Side-chain swaps in a nanobody against a Bacteroidales acylphosphatase

Target, acylphosphatase from Bacteroidales: MKSVAITVKGRVQGVGYRFFILRHAKELGVKGFVKNLTNGDVYIEATGTPEQIDTLVKHCWSGPISSIVKEVIVEDSPNAHSSLFAIIS

Starting nanobody, numbered sequentially along the chain: QLQLVESGGGLVQPGGSLRLSCEASGFKFIIDIMGWYRQAPGKQRELVAFILRGGGARYADSVKGRFTISRDNAKNTVYLQMNSLRPEDTAIYYCAAITIGSRRYNQYWGKGTPVTVSS

This is the structural model for those sequences.
């Protein structure tokens, strides 16, 4: 199991990005959350197998059709998650 | 050892076309994401386009309909066809390679190729 913190930069708020990530995270069985940051970024914390996390990161780059992803920053995280993946405030 | 080499930049008149190429060498696998960013004097580097391993392409709004990104996975090479060039497209164009699924999520950059759009 592996835990990561992901920051997504670009035109990623108000374009269905969090719902896109939620859907894929649930399909993968990844635990954690996604939220909007006040600076316009989307922030994700995720726990899963290395393979699940890699697939989630690929989805972070692709995004929904209305989004423009400019950068995805992935860092190891000490925060392990066991709760079902959710959008939070 | 790991190296991104851009080519195809130059001086072109408004309305003209250029084709940029970038070959990534030293990678022993197909790179997950390849793309182009640009930086004009006094401005921050901005996304132009990127293309996923499977061929899905994404474009900045300022270049949609004018630029086309493509890749050759066998050569780890990415191309940018730039049509209907405008003076605001003047910048240094940087090739990027993003690797996923290694122990590190890494971004690799070329040294850049200058593009000048001027009369």
């Amino acid at each position: 199991m592996k835990s990561v913190a992901i920051t997504v930069k670009g035109r990623v708020q108000g374009v269905g990005y969090r719902f896109f990530i939620l859907r894929h995270a649930k399909e993968l069985g990844v635990k954690g959350f996604v939220k909007n940051l006040t600076n316009g970024d989307v922030y994700i914390e995720a726990t899963g197998t290395p393979e699940q996390i890699d697939t989630l990161v690929k989805h972070c780059w692709s995004g929904p059709i209305s989004s423009i992803v400019k950068e995805v920053i992935v860092e190891d995280s000490p925060n392990a998650h066991s709760s079902l993946f959710a959008i939070i405030s | 050892q790991l190296q991104l080499v851009e080519s195809g930049g130059g001086l072109v008149q408004p309305g003209g076309s250029l084709r940029l190429s970038c070959e990534a060498s030293g990678f022993k696998f197909i790179i997950d994401i390849m793309g182009w960013y640009r930086q004009a004097p006094g401005k921050q580097r901005e996304l132009v386009a990127f293309i996923l391993r499977g061929g899905g392409a994404r474009y900045a709004d300022s270049v949609k309909g004018r630029f086309t990104i493509s890749r050759d996975n066998a050569k780890n090479t990415v191309y940018l066809q730039m049509n209907s060039l405008r003076p605001e497209d003047t910048a240094i164009y940087y090739c990027a390679a993003i690797t996923i699924g290694s122990r590190r999520y890494n971004q690799y950059w070329g040294k850049g190729t200058p593009v000048t759009v001027s009369s």

All structures and changes in binding described here were predicted by computer, with nothing measured at the bench.

1. The first variant swapped nanobody Ile33 to Phe (CDR1), Leu52 to Phe (CDR2) and Gly101 to Pro (CDR3), and ranked far lower than the start. Ile33 had packed on target Trp61, while Leu52 and Gly101 had grazed target Ser62 and Asp54, respectively. No reliable complex emerged, so crowding at the tryptophan or a stiffened CDR3 remained only possible causes.

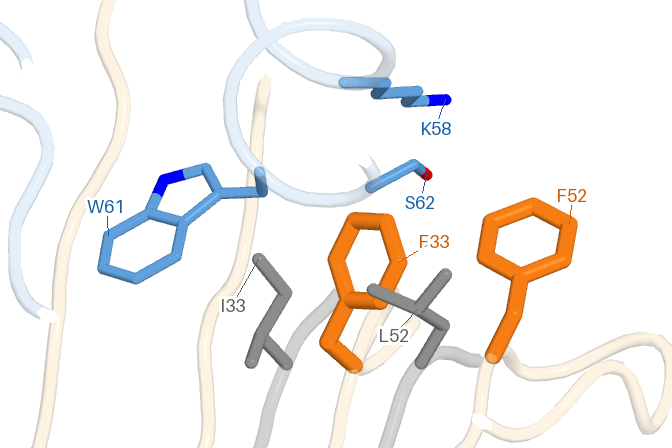
Ile33 to Phe and Leu52 to Phe beside target Lys58, Trp61 and Ser62, with old side chains gray, new ones orange and target residues blue. Only one of the repeated predictions is pictured each time, with dashes for its possible hydrogen bonds; the text counts only contacts that most of the models share.

2. Ala57 to Thr in CDR2, with Tyr105 to Ile in CDR3, scored far below the start. Ala57 had made no lasting contact, whereas Tyr105 had covered target Val57 and Val74. Losing the ring may have cost hydrophobic packing in this version of the loop, but the variant could not be placed with confidence.

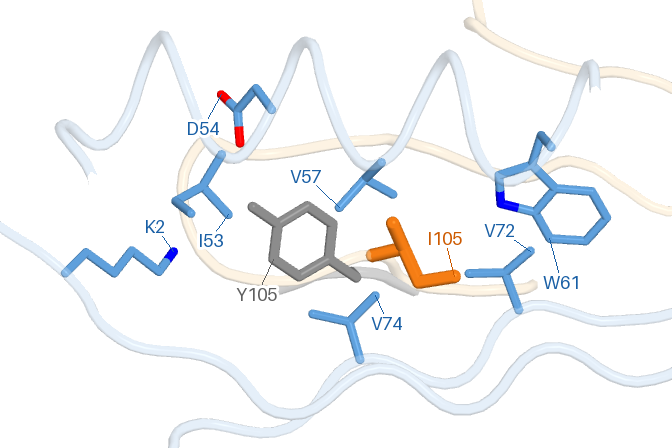
Tyr105 to Ile, overlaid on the earlier pose, near target Val57 and Val74.

3. Pairing Tyr105 to Ile with Thr99 to Ile, also in CDR3, gave a much poorer predicted binder than the start. Thr99 had no steady partner on the target, and the new binding mode was uncertain. Suspicion fell on the shared swap at 105, although neither variant tested it alone.

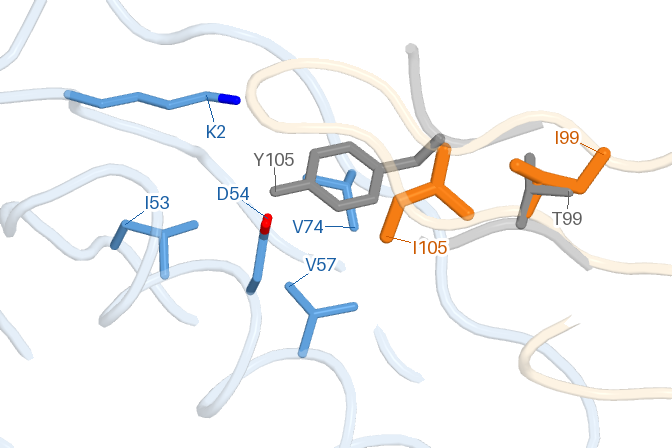
Tyr105 to Ile and Thr99 to Ile on the earlier pose, with target Asp54, Val57 and Val74.

4. With Phe50 to Ile in CDR2 and Tyr105 to Lys, predicted affinity was far lower than at the start. Phe50 had rested on target Trp61, and no dependable pose was found without the two rings. Plausibly, isoleucine covered less of the tryptophan and a charged lysine suited the target's valines poorly.

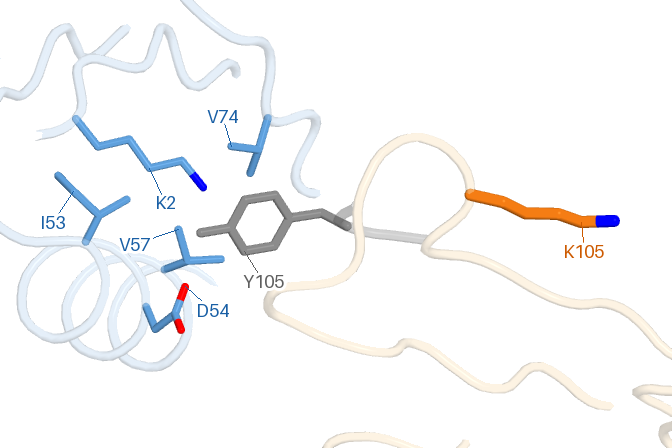
Tyr105 to Lys, overlaid on the earlier pose, near target Asp54, Val57 and Val74.

5. Phe29 to Ser (CDR1), Leu52 to Phe and Ser102 to Gly (CDR3) together outperformed the start by a wide margin in silico. Where leucine had only brushed target Ser62, Phe52 packed against both Ser62 and Trp61, as a broad aromatic face can. Gly102 lightly touched target Lys2 and Asp54, Tyr105 gained packing on that aspartate, and position 29 still made no steady contact. The new ring was a likely contributor, though it was not isolated and had not rescued variant 1. All three swaps went into the best design so far.

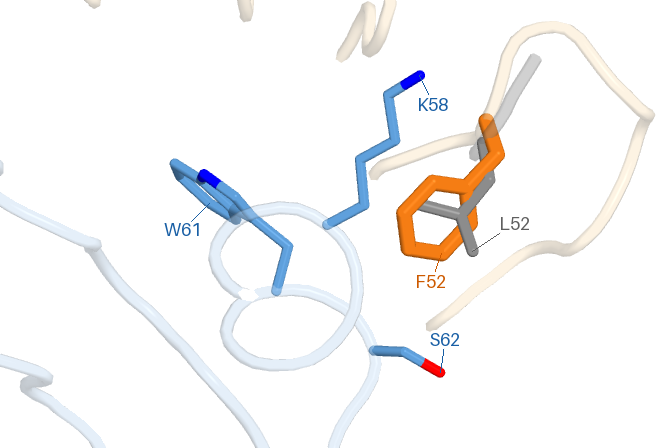
Leu52 to Phe beside target Lys58, Trp61 and Ser62.

6. A variant carrying Phe50 to Gln, Phe52 to Asp and Gly102 to Asp ranked far lower than the best design so far. It yielded no trustworthy complex. Both rings on target Trp61 had given way to polar groups, and Asp102 may also have been repelled by target Asp54.

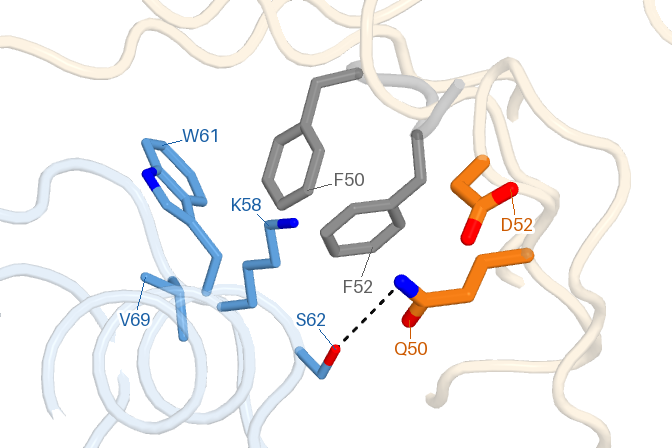
Phe52 to Asp and Phe50 to Gln near target Trp61 and Ser62.

7. Phe50 to Met, Phe52 to Leu and, in CDR3, Ile98 to Val made a much poorer predicted binder. All three original side chains had lain against target Trp61. The replacements were still hydrophobic, yet no convincing pose formed, suggesting that size and shape mattered as well as greasiness.

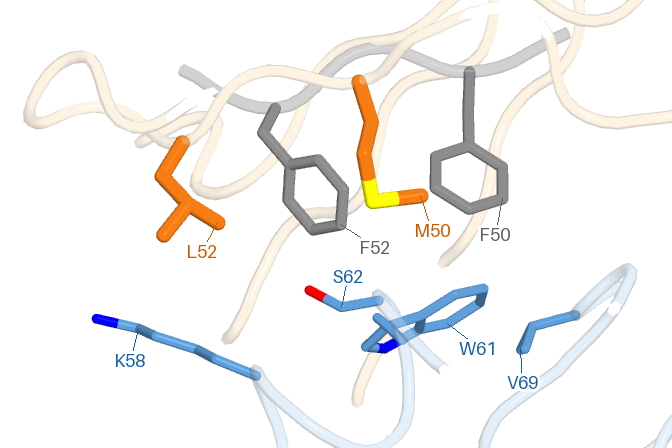
Phe52 to Leu and Phe50 to Met near target Trp61, Ser62 and Val69.

8. Swapping Ile98 to Met and Ile100 to Tyr in CDR3 left predicted affinity far lower. Ile98 had contacted target Trp61, and Ile100 had nestled against Asp54, Val57 and Lys58 on the target's helix. Longer side chains may have fitted badly where compact, branched ones had sat, but their contacts could not be established.

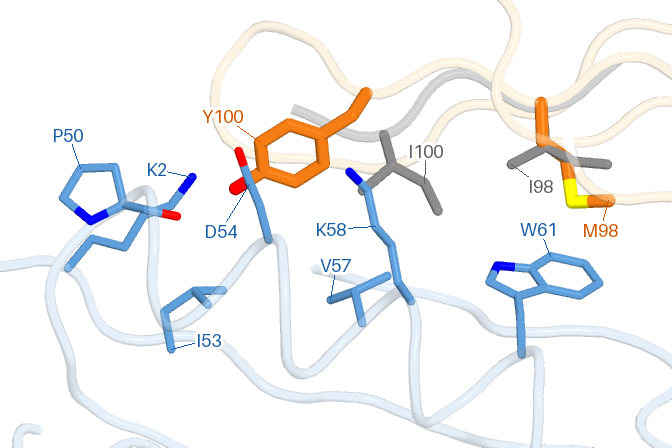
Ile100 to Tyr and Ile98 to Met on the earlier pose, with target Asp54, Val57, Lys58 and Trp61.

9. Arg53 to Ile and Gly56 to Arg in CDR2, plus Gln107 to Arg in CDR3, scored far below the best design so far. Arg56 gained a hydrogen bond to target Ser62, and nanobody Arg58 gained one to the backbone of target Gly63. Arg107 formed a salt bridge with target Glu71, which glutamine had only skimmed, while position 53 had no stable contact before or after. These apparent gains did not explain the drop.

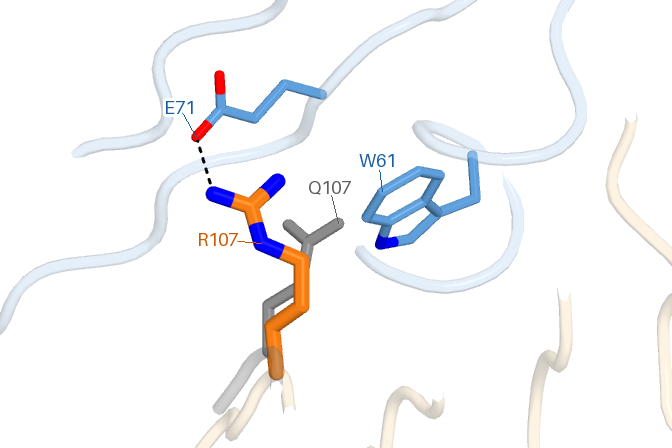
Gln107 to Arg beside target Trp61 and Glu71.

10. The combination of Phe52 to Leu, Tyr59 to Leu (CDR2) and Gly101 to Lys underperformed heavily in silico. Tyr59 and Gly101 had made only glancing contact with target Ile68 and Asp54, respectively. That left the loss of Phe52 from target Trp61 and Ser62 as a natural suspect, with no reliable structure to confirm it.

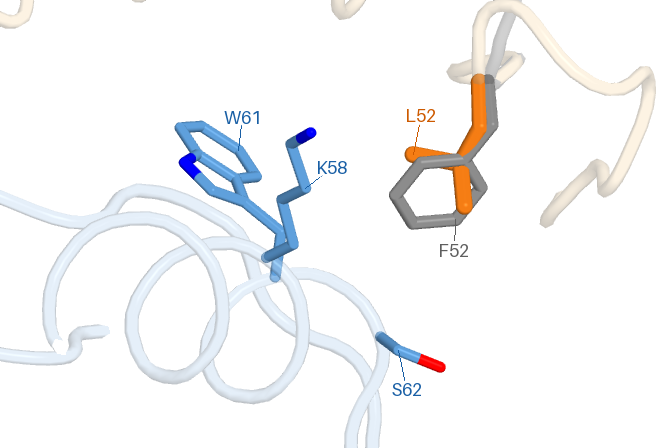
Phe52 to Leu, overlaid on the earlier pose, near target Trp61 and Ser62.

11. With Gly102 to Ala and Arg103 to Gly in CDR3, predicted affinity was higher. Position 102 went from a light touch to a backbone hydrogen bond with target Asp54. The backbone of Gly103 bonded to target Lys2, whereas arginine had held no steady contact. Glycine's flexibility perhaps let the main chain approach these charged residues. This became the best design so far.

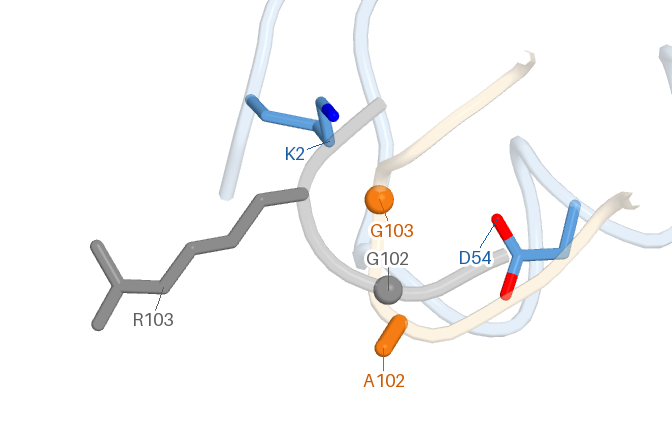
Gly102 to Ala and Arg103 to Gly beside target Lys2 and Asp54.

12. Ala102 to Gly with Tyr105 to Ile ranked higher, and both swaps were kept. Ile105 gave up tyrosine's hydrogen bond to target Asp54 and its packing on Asp54 and Val57, but retained target Val74 and reached Trp61. The Gly102 backbone now bonded to target Lys2 as well as Asp54, and Gly103 switched from Lys2 to Asp54. Nanobody Arg104 also came near the like charge of Lys2. Since Ile105 had featured in the much poorer variants 2 and 3, its value probably depended on context, perhaps on a glycine-rich loop able to satisfy the aspartate.

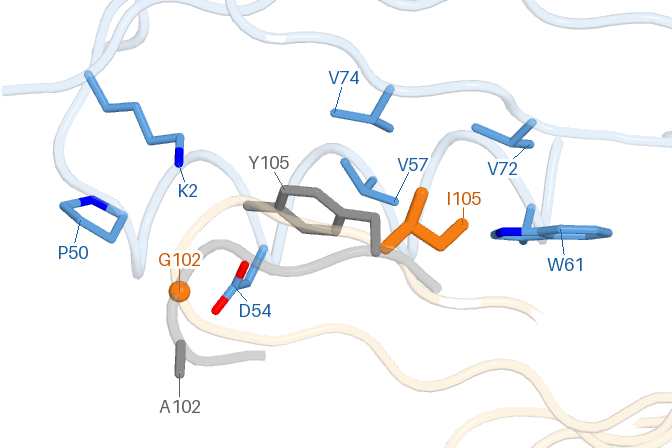
Tyr105 to Ile and Ala102 to Gly with target Lys2, Asp54, Trp61 and Val74.

13. Thr99 to Ile, Arg104 to Ser and Ile105 to Phe, all in CDR3, scored far below the new best design so far. Phe105 kept the same partners, target Trp61 and Val74, and position 99 still had none. Ser104 relieved the charge conflict with target Lys2 but lost arginine's salt bridge to target Asp76, and the backbone bond to Lys2 moved from Gly102 to Gly103. The missing salt bridge was a plausible cause, though not separable from the other changes.

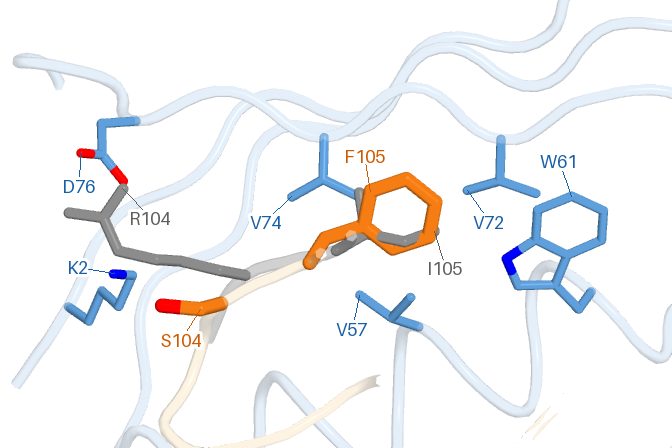
Ile105 to Phe and Arg104 to Ser with target Lys2, Trp61, Val74 and Asp76.

14. Predicted affinity was much lower after Phe50 to Leu, Gly102 to Asp and Gly103 to Ile. The swaps removed a ring from target Trp61 and replaced the glycines whose backbones had held target Lys2 and Asp54. No clear pose resulted, and lost packing, charge repulsion or a restricted loop could each have contributed.

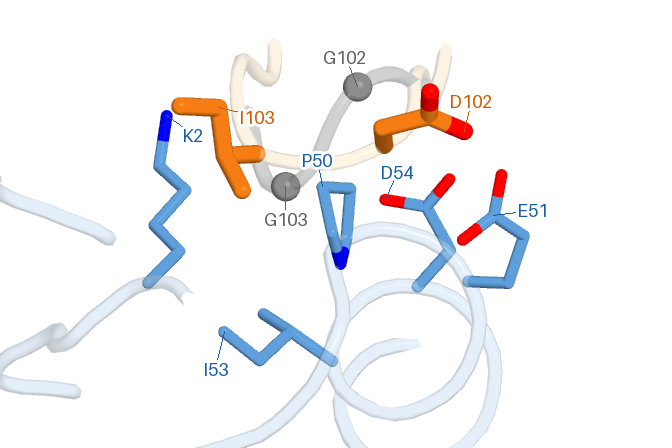
Gly103 to Ile and Gly102 to Asp on the earlier pose, near target Lys2, Glu51 and Asp54.

15. Arg58 to Tyr in CDR2 with Gly103 to Pro strongly underperformed in silico. Nanobody Arg58 had hydrogen-bonded to the backbone of target Ser62, and the Gly103 backbone to target Asp54. Proline has no amide hydrogen to donate, so it would be expected to break the latter bond, although the modelled complex was too uncertain to show this.

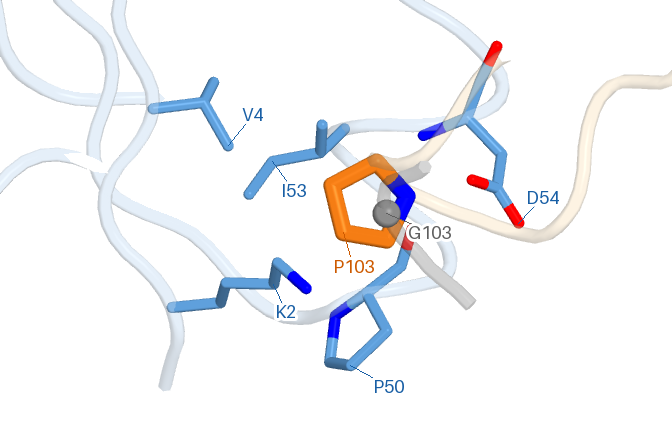
Gly103 to Pro, overlaid on the earlier pose, near target Lys2 and Asp54.

16. Arg58 to Tyr, this time with Gly101 to Asp, ranked far lower than the best design so far. Again the pose was unresolved. Tyrosine may have failed to replace arginine's bond to target Ser62, but Asp101 also put a negative charge where glycine had grazed target Asp54, so neither swap could be singled out.

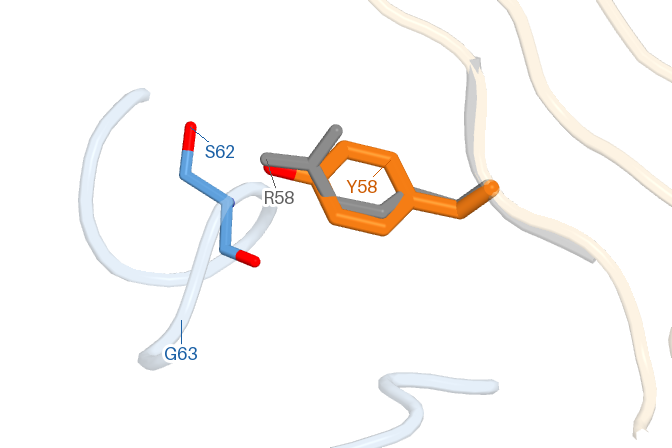
Arg58 to Tyr on the earlier pose, beside target Ser62 and Gly63.

The best design overall was variant 12, which ranked far higher than the start and had a confidently predicted interface. Its net swaps were Phe29 to Ser, Leu52 to Phe, Ser102 to Gly, Arg103 to Gly and Tyr105 to Ile.

Final sequence: QLQLVESGGGLVQPGGSLRLSCEASGFKSIIDIMGWYRQAPGKQRELVAFIFRGGGARYADSVKGRFTISRDNAKNTVYLQMNSLRPEDTAIYYCAAITIGGGRINQYWGKGTPVTVSS

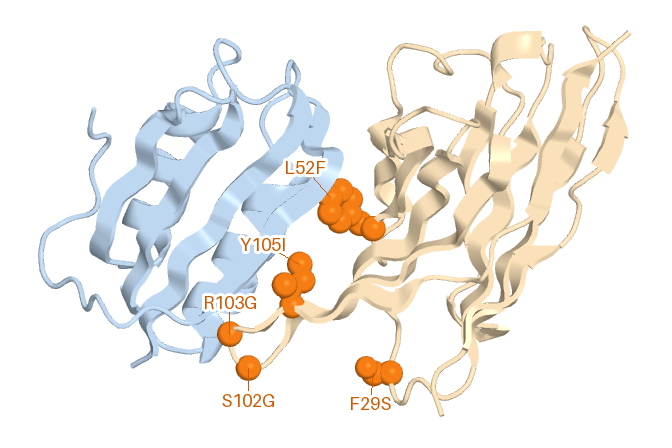
The whole final complex, with the target pale blue, the nanobody pale orange and side chains that differ from the start as orange spheres.

The predictions favored a binder that surrounded target Trp61 with well-fitted hydrophobic side chains: phenylalanines at 50 and 52, and isoleucines at 33, 98 and 105, with Ile100 lying along the same target helix. They also favored glycines at 102 and 103, offering bare backbone to target Lys2 and Asp54, and arginines at 58 and 104 to reach target Ser62 and Asp76. Nanobody Asp32 and Asp61 formed salt bridges with target Lys58 and Arg11, and framework Tyr37 and Leu47 held target Lys70, but these positions were never varied.

Because swaps always came in groups, the warnings are inferences. The predictions disfavored losing the rings at 50 and 52, reshaping the isoleucines at 33, 98 and 100, replacing the arginines at 58 and 104, and putting acidic, bulky or proline residues at 101 to 103. Extra polar contacts alone were no guarantee of higher predicted affinity.